# Editing an antibody Fv against ribosomal protein bL21

The target is large ribosomal subunit protein bL21 from Burkholderia mallei.

Target sequence: MYAVIKTGGKQYKVAVGEKLKVEQIPADIDAEITLDQVLAVGEGESIQFGTPLVSGASVKATVVSHGRHAKVTIFKMRRRKHYQKHGGHRQNYTELRIDAINA

Starting Fv, numbered sequentially along each chain: VH: EVQLLESGGGLVQPGGSLRLSCAASGFTFSNYHMSWVRQAPGKGLEWVSSIKSSGSTTYYADSVKGRFTISRDNSKNTLYLQMNSLRAEDTAVYYCARLNHYTDGGRVTELVWGQGTTVTVSS VL: QAVLTQPASLSASPGASASLTCTLRSGIDDDFYYIYWYQQKPGSPPQYLLRYYSDSYKQQGSGVPSRFSGSKDASANAGILLISGLQSEDEADYYCMIVTVEGQVFGGGTKLTVL

The two are predicted to dock like this:
């Protein structure tokens, strides 16, 4: 059984017991989070799509950690004087462990 | 209204034991992680122990590991702290605390503390 | 090595502002934590004031005046409690806290004196 969830503007396919890194969610470490933006639920070859959300579905997860991705881009310094509001932002993530999928 | 009420404090000799209780009301106790925090006279706040909502996982400060046991009874909405091998430095007010519960988007419930129960370890 | 460091004392005049700092140990990034603040007056239990993660994710405690506010100083790896328009009743001990994998961790507290 898996679910497709949306969080932080991105979609993720998840199953119970998996760990994944998502767009940072402000929460205490070890806290339980309910993720209620469920786009689809599947089991085997069956899939139930939401319109856009699957009604009544949710995913429970535990916050494992927070961190930053490694910087992925070194950009040209010739445009340094334009970057004051431009600035590269290291994307912060939250690592979750999926505890349950409720359909 | 959310309430936490600690009890079981008192005067005990070094090496003795004491069991603290925290009665919870006004919320679904089984949904929340819980903790004990203490404050020695004239000192700051010190975290003592935490327990997950199900009771499956416990955590302890190094100063109390092996001597204190946190537990909960979700059917009675009660948190416990069993304190063994008590020392003078365990003298403090002990507070029960409810930890946060989150949804995606960052919404959290309000943090709640009890009024405390006093433990005095003295000959 | 303390996880959270607060100055032991701070003094400020009535009507002024006080800026209380809570510095996280090297290796613990303030950007990843709610920083909780508590006020404690003599003879009373601590009272929750507020928590701050970012301007988009923060919470004022019930009944806490808006002159209390939280922020962070990333360059100092610190949380900040700002108390503006200081009143004599603001004289208290102030504690910061974060939640780690090991549990709640408190700073040593700052005694604020309003003179």
């Amino acid at each position: 059984m898996y679910a497709v969830i949306k969080t932080g503007g991105k979609q993720y396919k998840v199953a119970v017991g998996e760990k994944l890194k998502v767009e940072q969610i402000p929460a205490d470490i070890d806290a339980e989070i309910t993720l209620d933006q469920v786009l689809a639920v599947g089991e085997g070859e069956s899939i139930q799509f939401g319109t856009p959300l699957v009604s009544g579905a949710s995913v429970k997860a535990t916050v494992v950690s927070h961190g930053r991705h490694a910087k992925v881009t070194i950009f040209k310094m010739r445009r340094r004087k334009h970057y004051q509001k431009h600035g590269g932002h290291r994307q912060n993530y939250t690592e979750l462990r999926i505890d349950a999928i409720n359909a | 209204e959310v309430q936490l009420l600690e009890s079981g404090g008192g005067l005990v000799q070094p090496g003795g034991s004491l069991r603290l209780s925290c009665a919870a009301s006004g919320f679904t106790f089984s949904n929340y992680h819980m903790s004990w925090v203490r404050q020695a006279p004239g000192k700051g706040l010190e975290w003592v122990s935490s327990i997950k909502s199900s009771g499956s996982t416990t955590y302890y400060a190094d100063s109390v590991k092996g001597r204190f046991t946190i537990s909960r009874d979700n059917s009675k909405n009660t948190l416990y702290l069993q304190m063994n091998s008590l020392r003078a430095e365990d003298t403090a007010v002990y507070y029960c605390a409810r930890l946060n519960h989150y949804t995606d988007g960052g919404r959290v419930t309000e943090l709640v503390w009890g009024q405390g129960t006093t433990v005095t370890v003295s000959s | 090595q303390a996880v959270l460091t607060q100055p032991a004392s701070l003094s400020a005049s009535p009507g002024a502002s006080a800026s209380l700092t809570c510095t996280l140990r090297s290796g613990i990034d303030d950007d990843f934590y709610y920083i909780y603040w508590y006020q404690q007056k003599p003879g009373s239990p601590p009272q929750y004031l507020l928590r701050y993660y970012s301007d988009s994710y923060k919470q004022q405690g019930s009944g806490v005046p808006s002159r209390f506010s939280g922020s962070k100083d990333a360059s100092a790896n610190a949380g900040i409690l700002l108390i503006s328009g200081l009143q004599s009743e603001d004289e208290a001990d102030y504690y910061c806290m974060i939640v780690t994998v090991e549990g709640q961790v408190f700073g040593g507290g700052t005694k604020l004196t309003v003179l």

All structures and binding changes here are computed predictions, and none has been confirmed by measurement.

## 1. Heavy p.Gly106Asp and light p.Val101Phe

If I had to sum up the prediction for heavy p.Gly106Asp with light p.Val101Phe in a word, it'd be neutral. Heavy position 106, in CDR-H3, makes no lasting target contact as glycine or aspartate. In CDR-L3, light Val101 rests against target Ile29, whereas the larger phenylalanine lies against target Asp30. Two hydrogen bonds appear from CDR-H1 while heavy Tyr102 loses its pair to target Asp28, so gains and losses may cancel. The starting design remains the current lead.

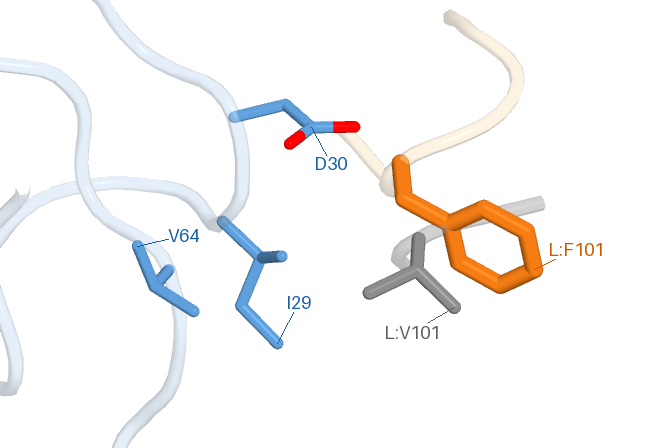
Light p.Val101Phe, with the old side chain in gray, the new one in orange, and target Ile29, Asp30 and Val64 in blue. These views use one predicted model apiece and draw its polar contacts as dashes; the text goes by what most predictions agree on, which may be fewer bonds.

## 2. Light p.Val101Arg

With light p.Val101Arg, the variant is predicted to rank alongside the current lead. Arginine keeps the contact with target Ile29 and is long enough to hydrogen-bond to the backbone of target Val64. Other hydrogen bonds form, but light Asp31 loses its bond to target Asn92. The extra reach brings no evident benefit, and valine stays.

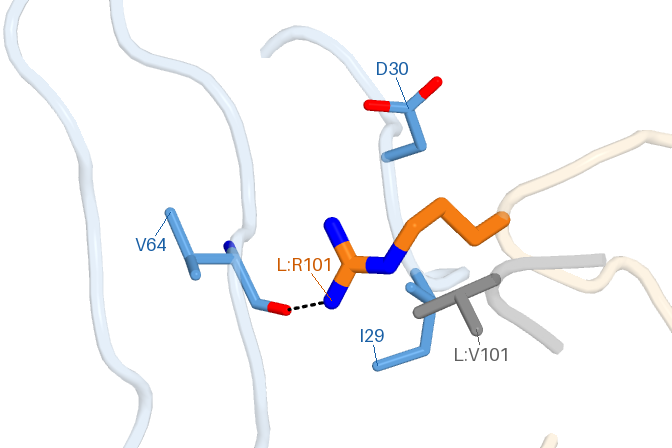
Light p.Val101Arg with target Ile29, Asp30 and Val64.

## 3. Heavy p.His33Lys

Modelling heavy p.His33Lys suggests better binding to the target. The histidine, in CDR-H1, only grazes target Asp30 and Glu32. Lysine is longer and reliably positive, and it forms a salt bridge with that aspartate, which probably explains the gain. Hydrogen bonds also appear from heavy Ser53 to target Glu32 and from light Tyr34 to the backbone of target Pro26. This variant becomes the current lead.

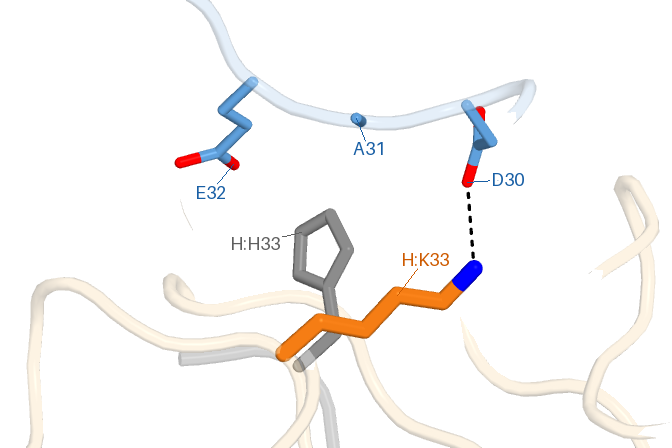
Heavy p.His33Lys with target Asp30, Ala31 and Glu32.

## 4. Light p.Tyr53Ser

In a word, the prediction for light p.Tyr53Ser is worse. This CDR-L2 tyrosine lies against target Gln24 and Pro26 and hydrogen-bonds to the glutamine. Serine retains a hydroxyl but holds on to neither residue. Aromatic rings sit well against proline, and I suspect the lost surface is the main cost. The current lead keeps its tyrosine.

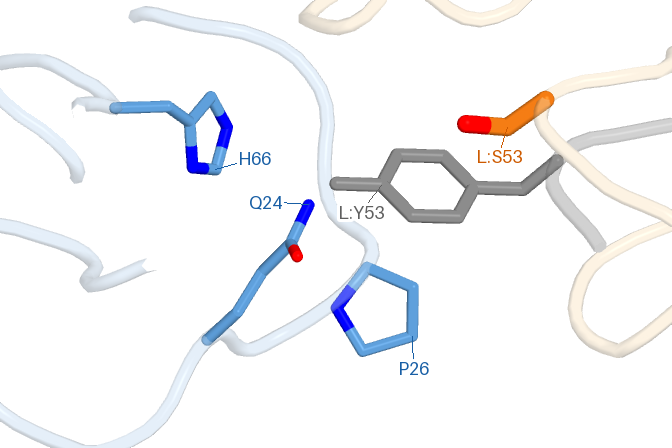
Light p.Tyr53Ser with target Gln24, Pro26 and His66.

## 5. Heavy p.Asn31Lys and light p.Val101Asn

With heavy p.Asn31Lys and light p.Val101Asn, predicted binding is level with the current lead. Heavy position 31, in CDR-H1, only brushes target Glu32 either way, so the added charge finds no salt bridge. Light Asn101 sits more loosely by target Ile29 than valine does. Heavy Lys52 also exchanges its salt bridge to target Asp30 for a hydrogen bond to target Thr62. Neither edit is kept.

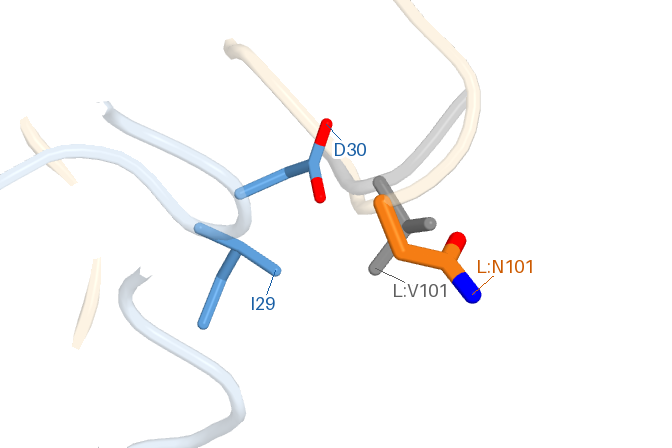
Light p.Val101Asn with target Ile29 and Asp30.

## 6. Heavy p.Asp104Ile and light p.Val99Ser

Modelling heavy p.Asp104Ile with light p.Val99Ser suggests essentially unchanged binding. Heavy Asp104, in CDR-H3, pairs backbone to backbone with target Thr34 and leans on target Leu35. Isoleucine preserves both contacts and adds one with target Ile25. A main-chain bond would explain why such different side chains are tolerated. In CDR-L3, light Ser99 still meets target Asp28 as valine does. The current lead stands.

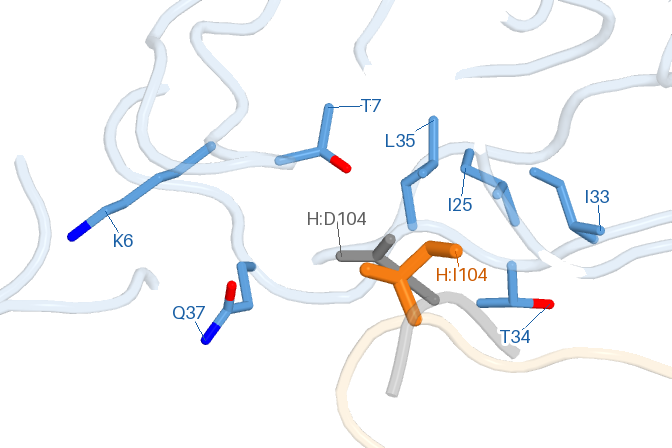
Heavy p.Asp104Ile with surrounding target residues, including Ile25, Thr34 and Leu35.

## 7. Light p.Phe32Leu

My one word for the predicted effect of light p.Phe32Leu is worse. The phenylalanine, in CDR-L1, covers target His66, Gly67 and Arg68. The leucine variant cannot be placed reliably on the target, so there are no new contacts to interpret. A flat ring may suit the surface around a glycine better than a branched chain does, but that is conjecture. The edit is dropped.

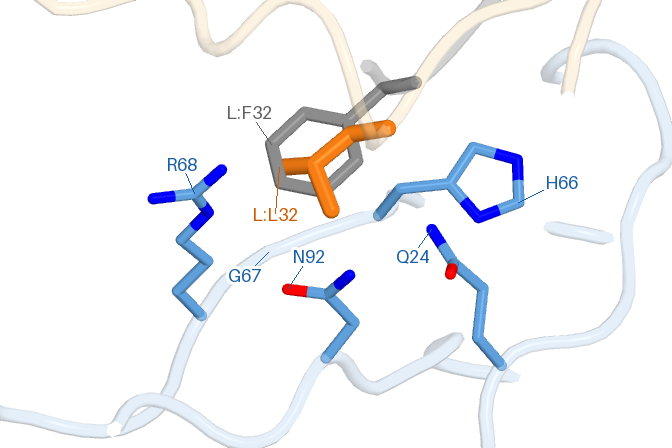
Light p.Phe32Leu with target residues including His66, Gly67 and Arg68.

## 8. Heavy p.Tyr102Arg and light p.Asp31Leu

With heavy p.Tyr102Arg and light p.Asp31Leu, the variant is expected to bind less well than the current lead. Heavy Tyr102, in CDR-H3, nestles against target Ala27, Asp28 and Ala31 and hydrogen-bonds to both the side chain and backbone of that aspartate. Arginine keeps the backbone pairing with target Thr34 but lies against target Ile25 and Ile33 instead.

In CDR-L1, light Leu31 touches target Arg68 but cannot replace the aspartate's salt bridge, and the bridge from light Asp29 goes too. Either edit could be responsible, and neither is carried forward.

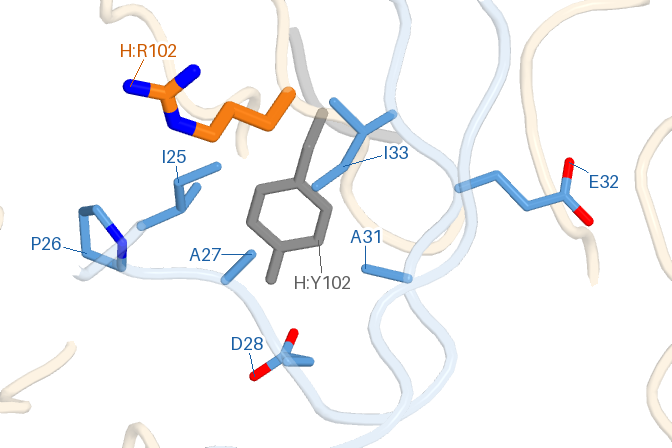
Heavy p.Tyr102Arg with target residues including Ile25, Ala27, Asp28, Ala31 and Ile33.

## 9. Light p.Tyr33Asp

The calculation for light p.Tyr33Asp points to poorer binding. This CDR-L1 tyrosine rests on target Ile29, while aspartate only skims it and target Ala27 and His66. A short, charged group is plausibly a poor partner for isoleucine. Heavy Lys52 and Tyr59 also lose their bonds to target Asp30, so the cost may extend beyond this loop. Tyrosine stays.

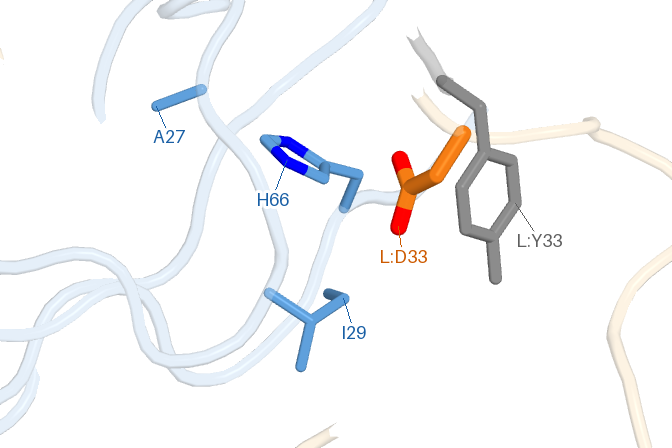
Light p.Tyr33Asp with target Ala27, Ile29 and His66.

## 10. Light p.Asp31Ser

Put in one word, the forecast for light p.Asp31Ser is worse. Serine still hydrogen-bonds to target Arg68, but the salt bridge is gone, and light Tyr34 also slips off target Pro26. I infer that the negative charge matters here and that polarity alone is insufficient. That fits the earlier leucine variant, although it carries a second edit. The current lead keeps aspartate.

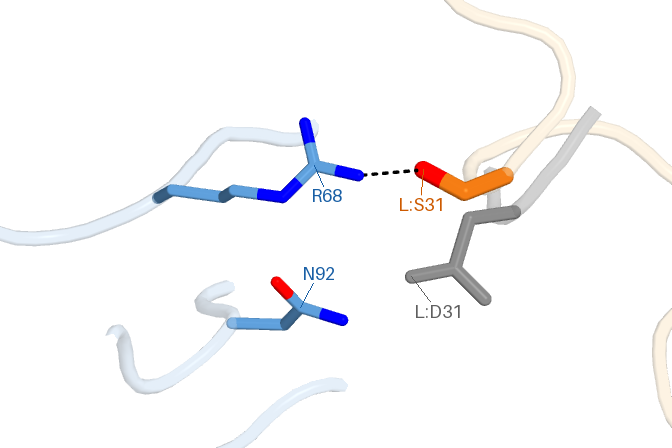
Light p.Asp31Ser with target Arg68 and Asn92.

## 11. Light p.Tyr53Val

With light p.Tyr53Val, predicted binding falls below that of the current lead. Valine scarcely reaches target Pro26 and loses the tyrosine's contacts with target Gln24. Heavy Tyr102 also gives up its hydrogen bonds to target Asp28. A small polar residue and a small hydrophobic one both fall short at light position 53, which suggests that reach and ring surface count. The edit is set aside.

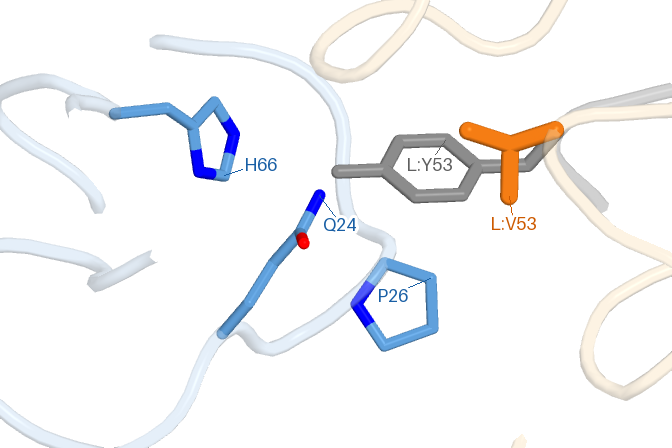
Light p.Tyr53Val with target Gln24, Pro26 and His66.

## 12. Light p.Phe32His

Modelling light p.Phe32His suggests weaker binding. Histidine makes a hydrogen bond to the backbone of target His66, but loses the phenylalanine's packing across target His66, Gly67 and Arg68. Taken with the leucine result, this implies that the site prefers a side chain that is both flat and nonpolar. Phenylalanine is retained.

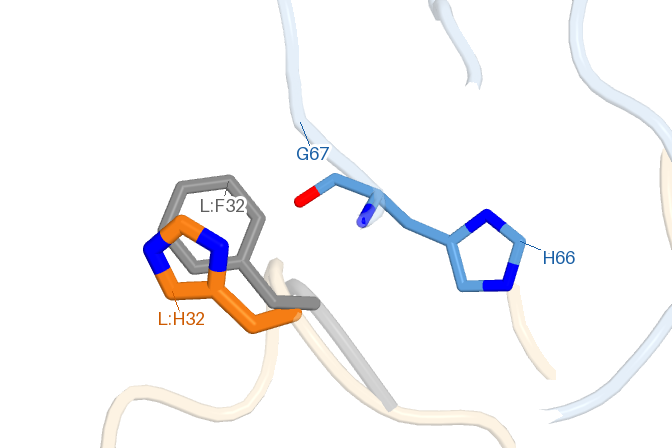
Light p.Phe32His with target His66 and Gly67, the old binder superposed on the new pose.

## 13. Heavy p.His101Ser

The word for heavy p.His101Ser, as predicted, is neutral. In the current lead this CDR-H3 histidine makes only glancing contact with target Glu32 and Thr34, and serine just brushes the glutamate. There seems to be little to lose by removing the ring. The edit is not adopted.

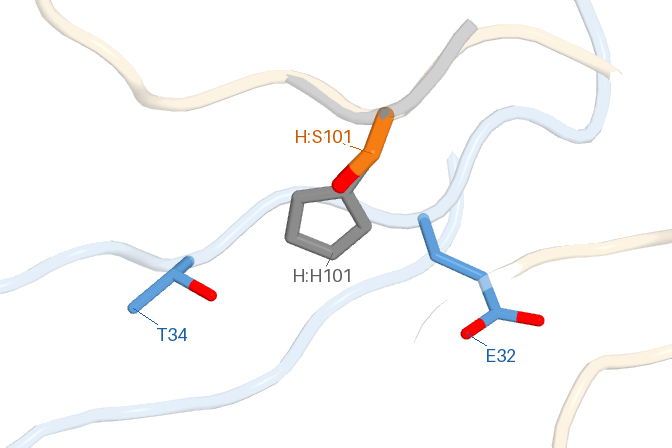
Heavy p.His101Ser with target Glu32 and Thr34.

## 14. Heavy p.Ser53His

With heavy p.Ser53His, the variant is computed to bind about as well as the current lead. The CDR-H2 serine hydrogen-bonds to target Glu32, whereas histidine finds no stable partner. Heavy His101 picks up a hydrogen bond to the same glutamate, which may compensate. Serine stays.

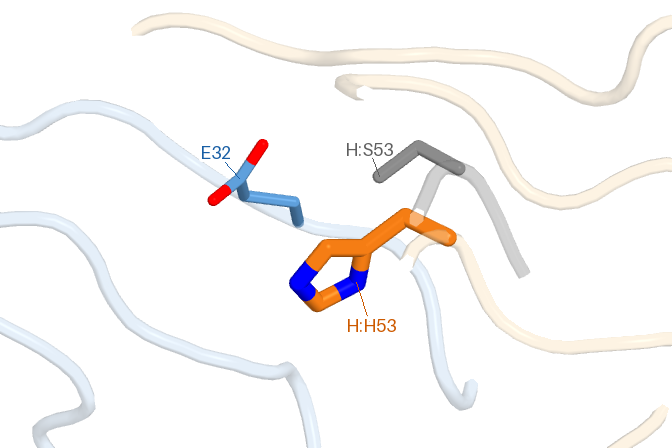
Heavy p.Ser53His with target Glu32.

## 15. Light p.Tyr53Trp and light p.Val99Ile

Modelling light p.Tyr53Trp with light p.Val99Ile suggests far better binding. Tryptophan gives up the hydrogen bond to target Gln24, yet still lies against that residue and target Pro26, and extends to target Ala27 and His66. Light Ile99 meets target Asp28 as valine does, with one more carbon to offer. Light Tyr33 loses its contact with target Ile29.

The broader ring is an attractive explanation, given the serine and valine results at light position 53. But neither edit is tested alone, so I can't divide the credit. Both enter the current lead.

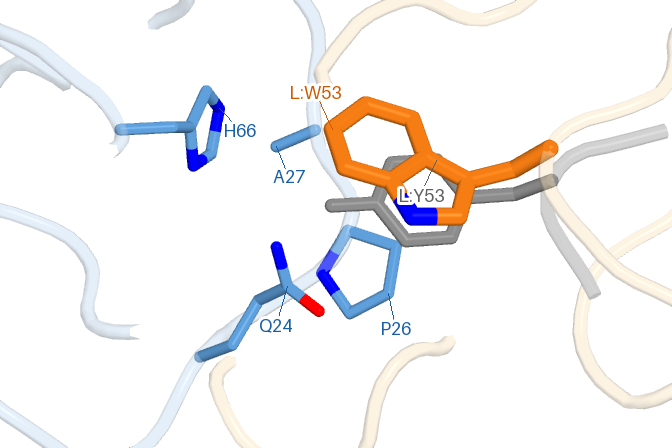
Light p.Tyr53Trp with target Gln24, Pro26, Ala27 and His66.

## 16. Heavy p.Asp104Ser

Summed up in a word, heavy p.Asp104Ser is predicted to be neutral. Serine keeps the backbone bond to target Thr34 and the contact with target Leu35. It replaces a like-charge approach to target Asp36 with a hydrogen bond, and heavy Arg107 gains a salt bridge to that residue. This looks favorable, and the contacts don't explain the absence of a gain. The current lead is unchanged.

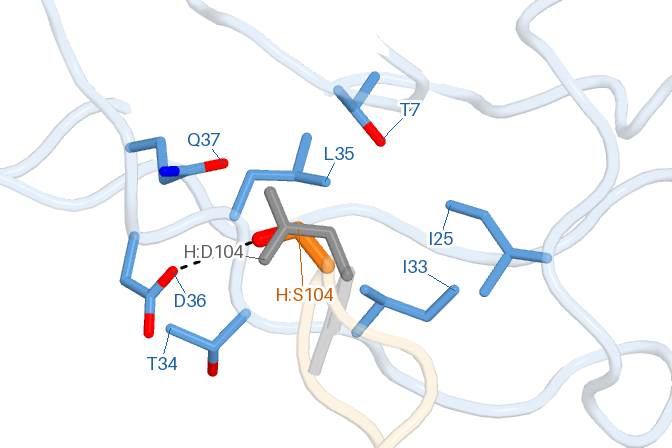
Heavy p.Asp104Ser with target residues including Thr34, Leu35 and Asp36.

## 17. Heavy p.Thr103Val and light p.Val101Asp

With heavy p.Thr103Val and light p.Val101Asp, expected binding ranks alongside the current lead. Heavy position 103, in CDR-H3, has only marginal contacts around target Thr34 with either residue. Light Asp101 largely loses the valine's packing against target Ile29 and Asp30, again suggesting that this position contributes little. Neither edit is taken up.

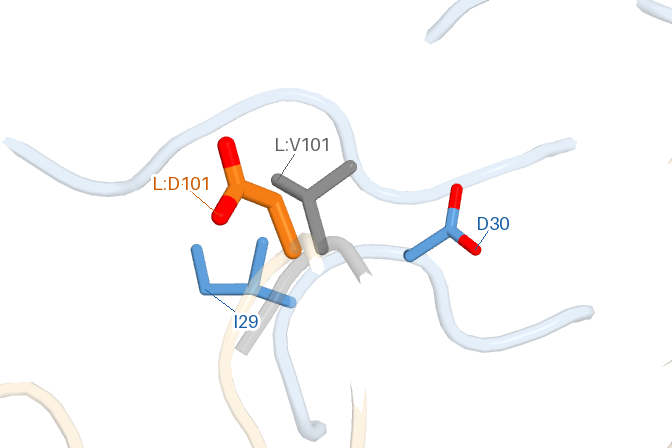
Light p.Val101Asp with target Ile29 and Asp30.

## 18. Heavy p.His101Lys

The calculation for heavy p.His101Lys suggests slightly better binding. In the current lead, the histidine now lies against target Glu32 and hydrogen-bonds to target Thr34. Lysine keeps the glutamate contact and adds a salt bridge to it. The threonine bond is lost, as is the bond from heavy Ser53 to target Glu32, which may be why the gain is small. The edit is kept.

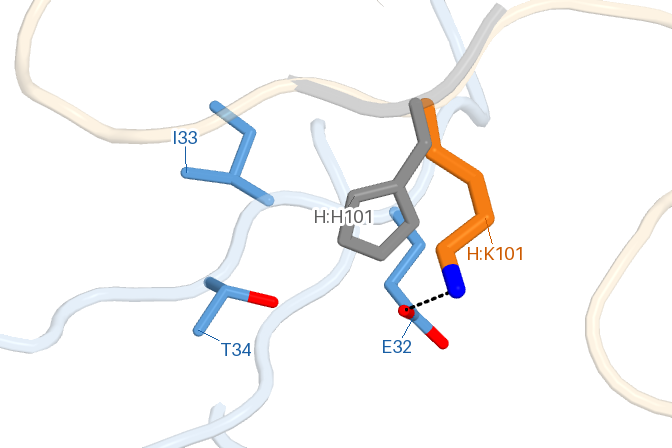
Heavy p.His101Lys with target Glu32, Ile33 and Thr34.

## The final design

The best design carries heavy p.His33Lys, heavy p.His101Lys, light p.Tyr53Trp and light p.Val99Ile. It is predicted to bind far better than the starting Fv, and its interface is modelled with confidence.

Final sequence: VH: EVQLLESGGGLVQPGGSLRLSCAASGFTFSNYKMSWVRQAPGKGLEWVSSIKSSGSTTYYADSVKGRFTISRDNSKNTLYLQMNSLRAEDTAVYYCARLNKYTDGGRVTELVWGQGTTVTVSS VL: QAVLTQPASLSASPGASASLTCTLRSGIDDDFYYIYWYQQKPGSPPQYLLRYWSDSYKQQGSGVPSRFSGSKDASANAGILLISGLQSEDEADYYCMIITVEGQVFGGGTKLTVL

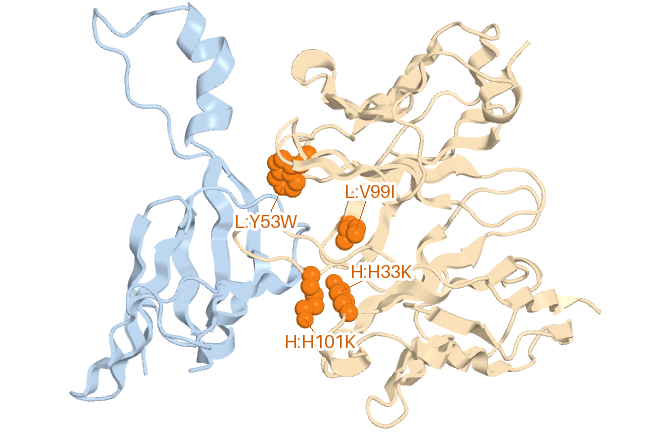
The final complex, with the target in pale blue, the binder in pale orange and the side chains that differ from the start as orange spheres.

## What this target wants from a binder

The predictions favor complementary charges placed close enough to pair. Heavy Lys33 and Lys52 bridge to target Asp30, and heavy Lys101 bridges to target Glu32. Target Arg68 calls for the opposite charge, supplied by light Asp29 and Asp31. A lysine that merely sits near an acid, as at heavy position 31, shows no evident benefit.

They also favor broad aromatic surfaces: phenylalanine at light position 32 over target His66 to Arg68, and a large ring at light position 53 over target Gln24 and Pro26. The best result there comes from tryptophan, together with isoleucine at light position 99. Target Asp28 is held by hydrogen bonds from heavy Asn100, heavy Tyr102 and light Tyr36, an arrangement that seems worth preserving, although no variant isolates its contribution.

Light position 101 appears tolerant of varied side chains, as does heavy position 104, which bonds through its backbone. The edits to avoid, on these predictions, are shrinking light position 53, replacing light Phe32 with leucine or histidine, removing the charge of light Asp31, and putting aspartate in place of light Tyr33.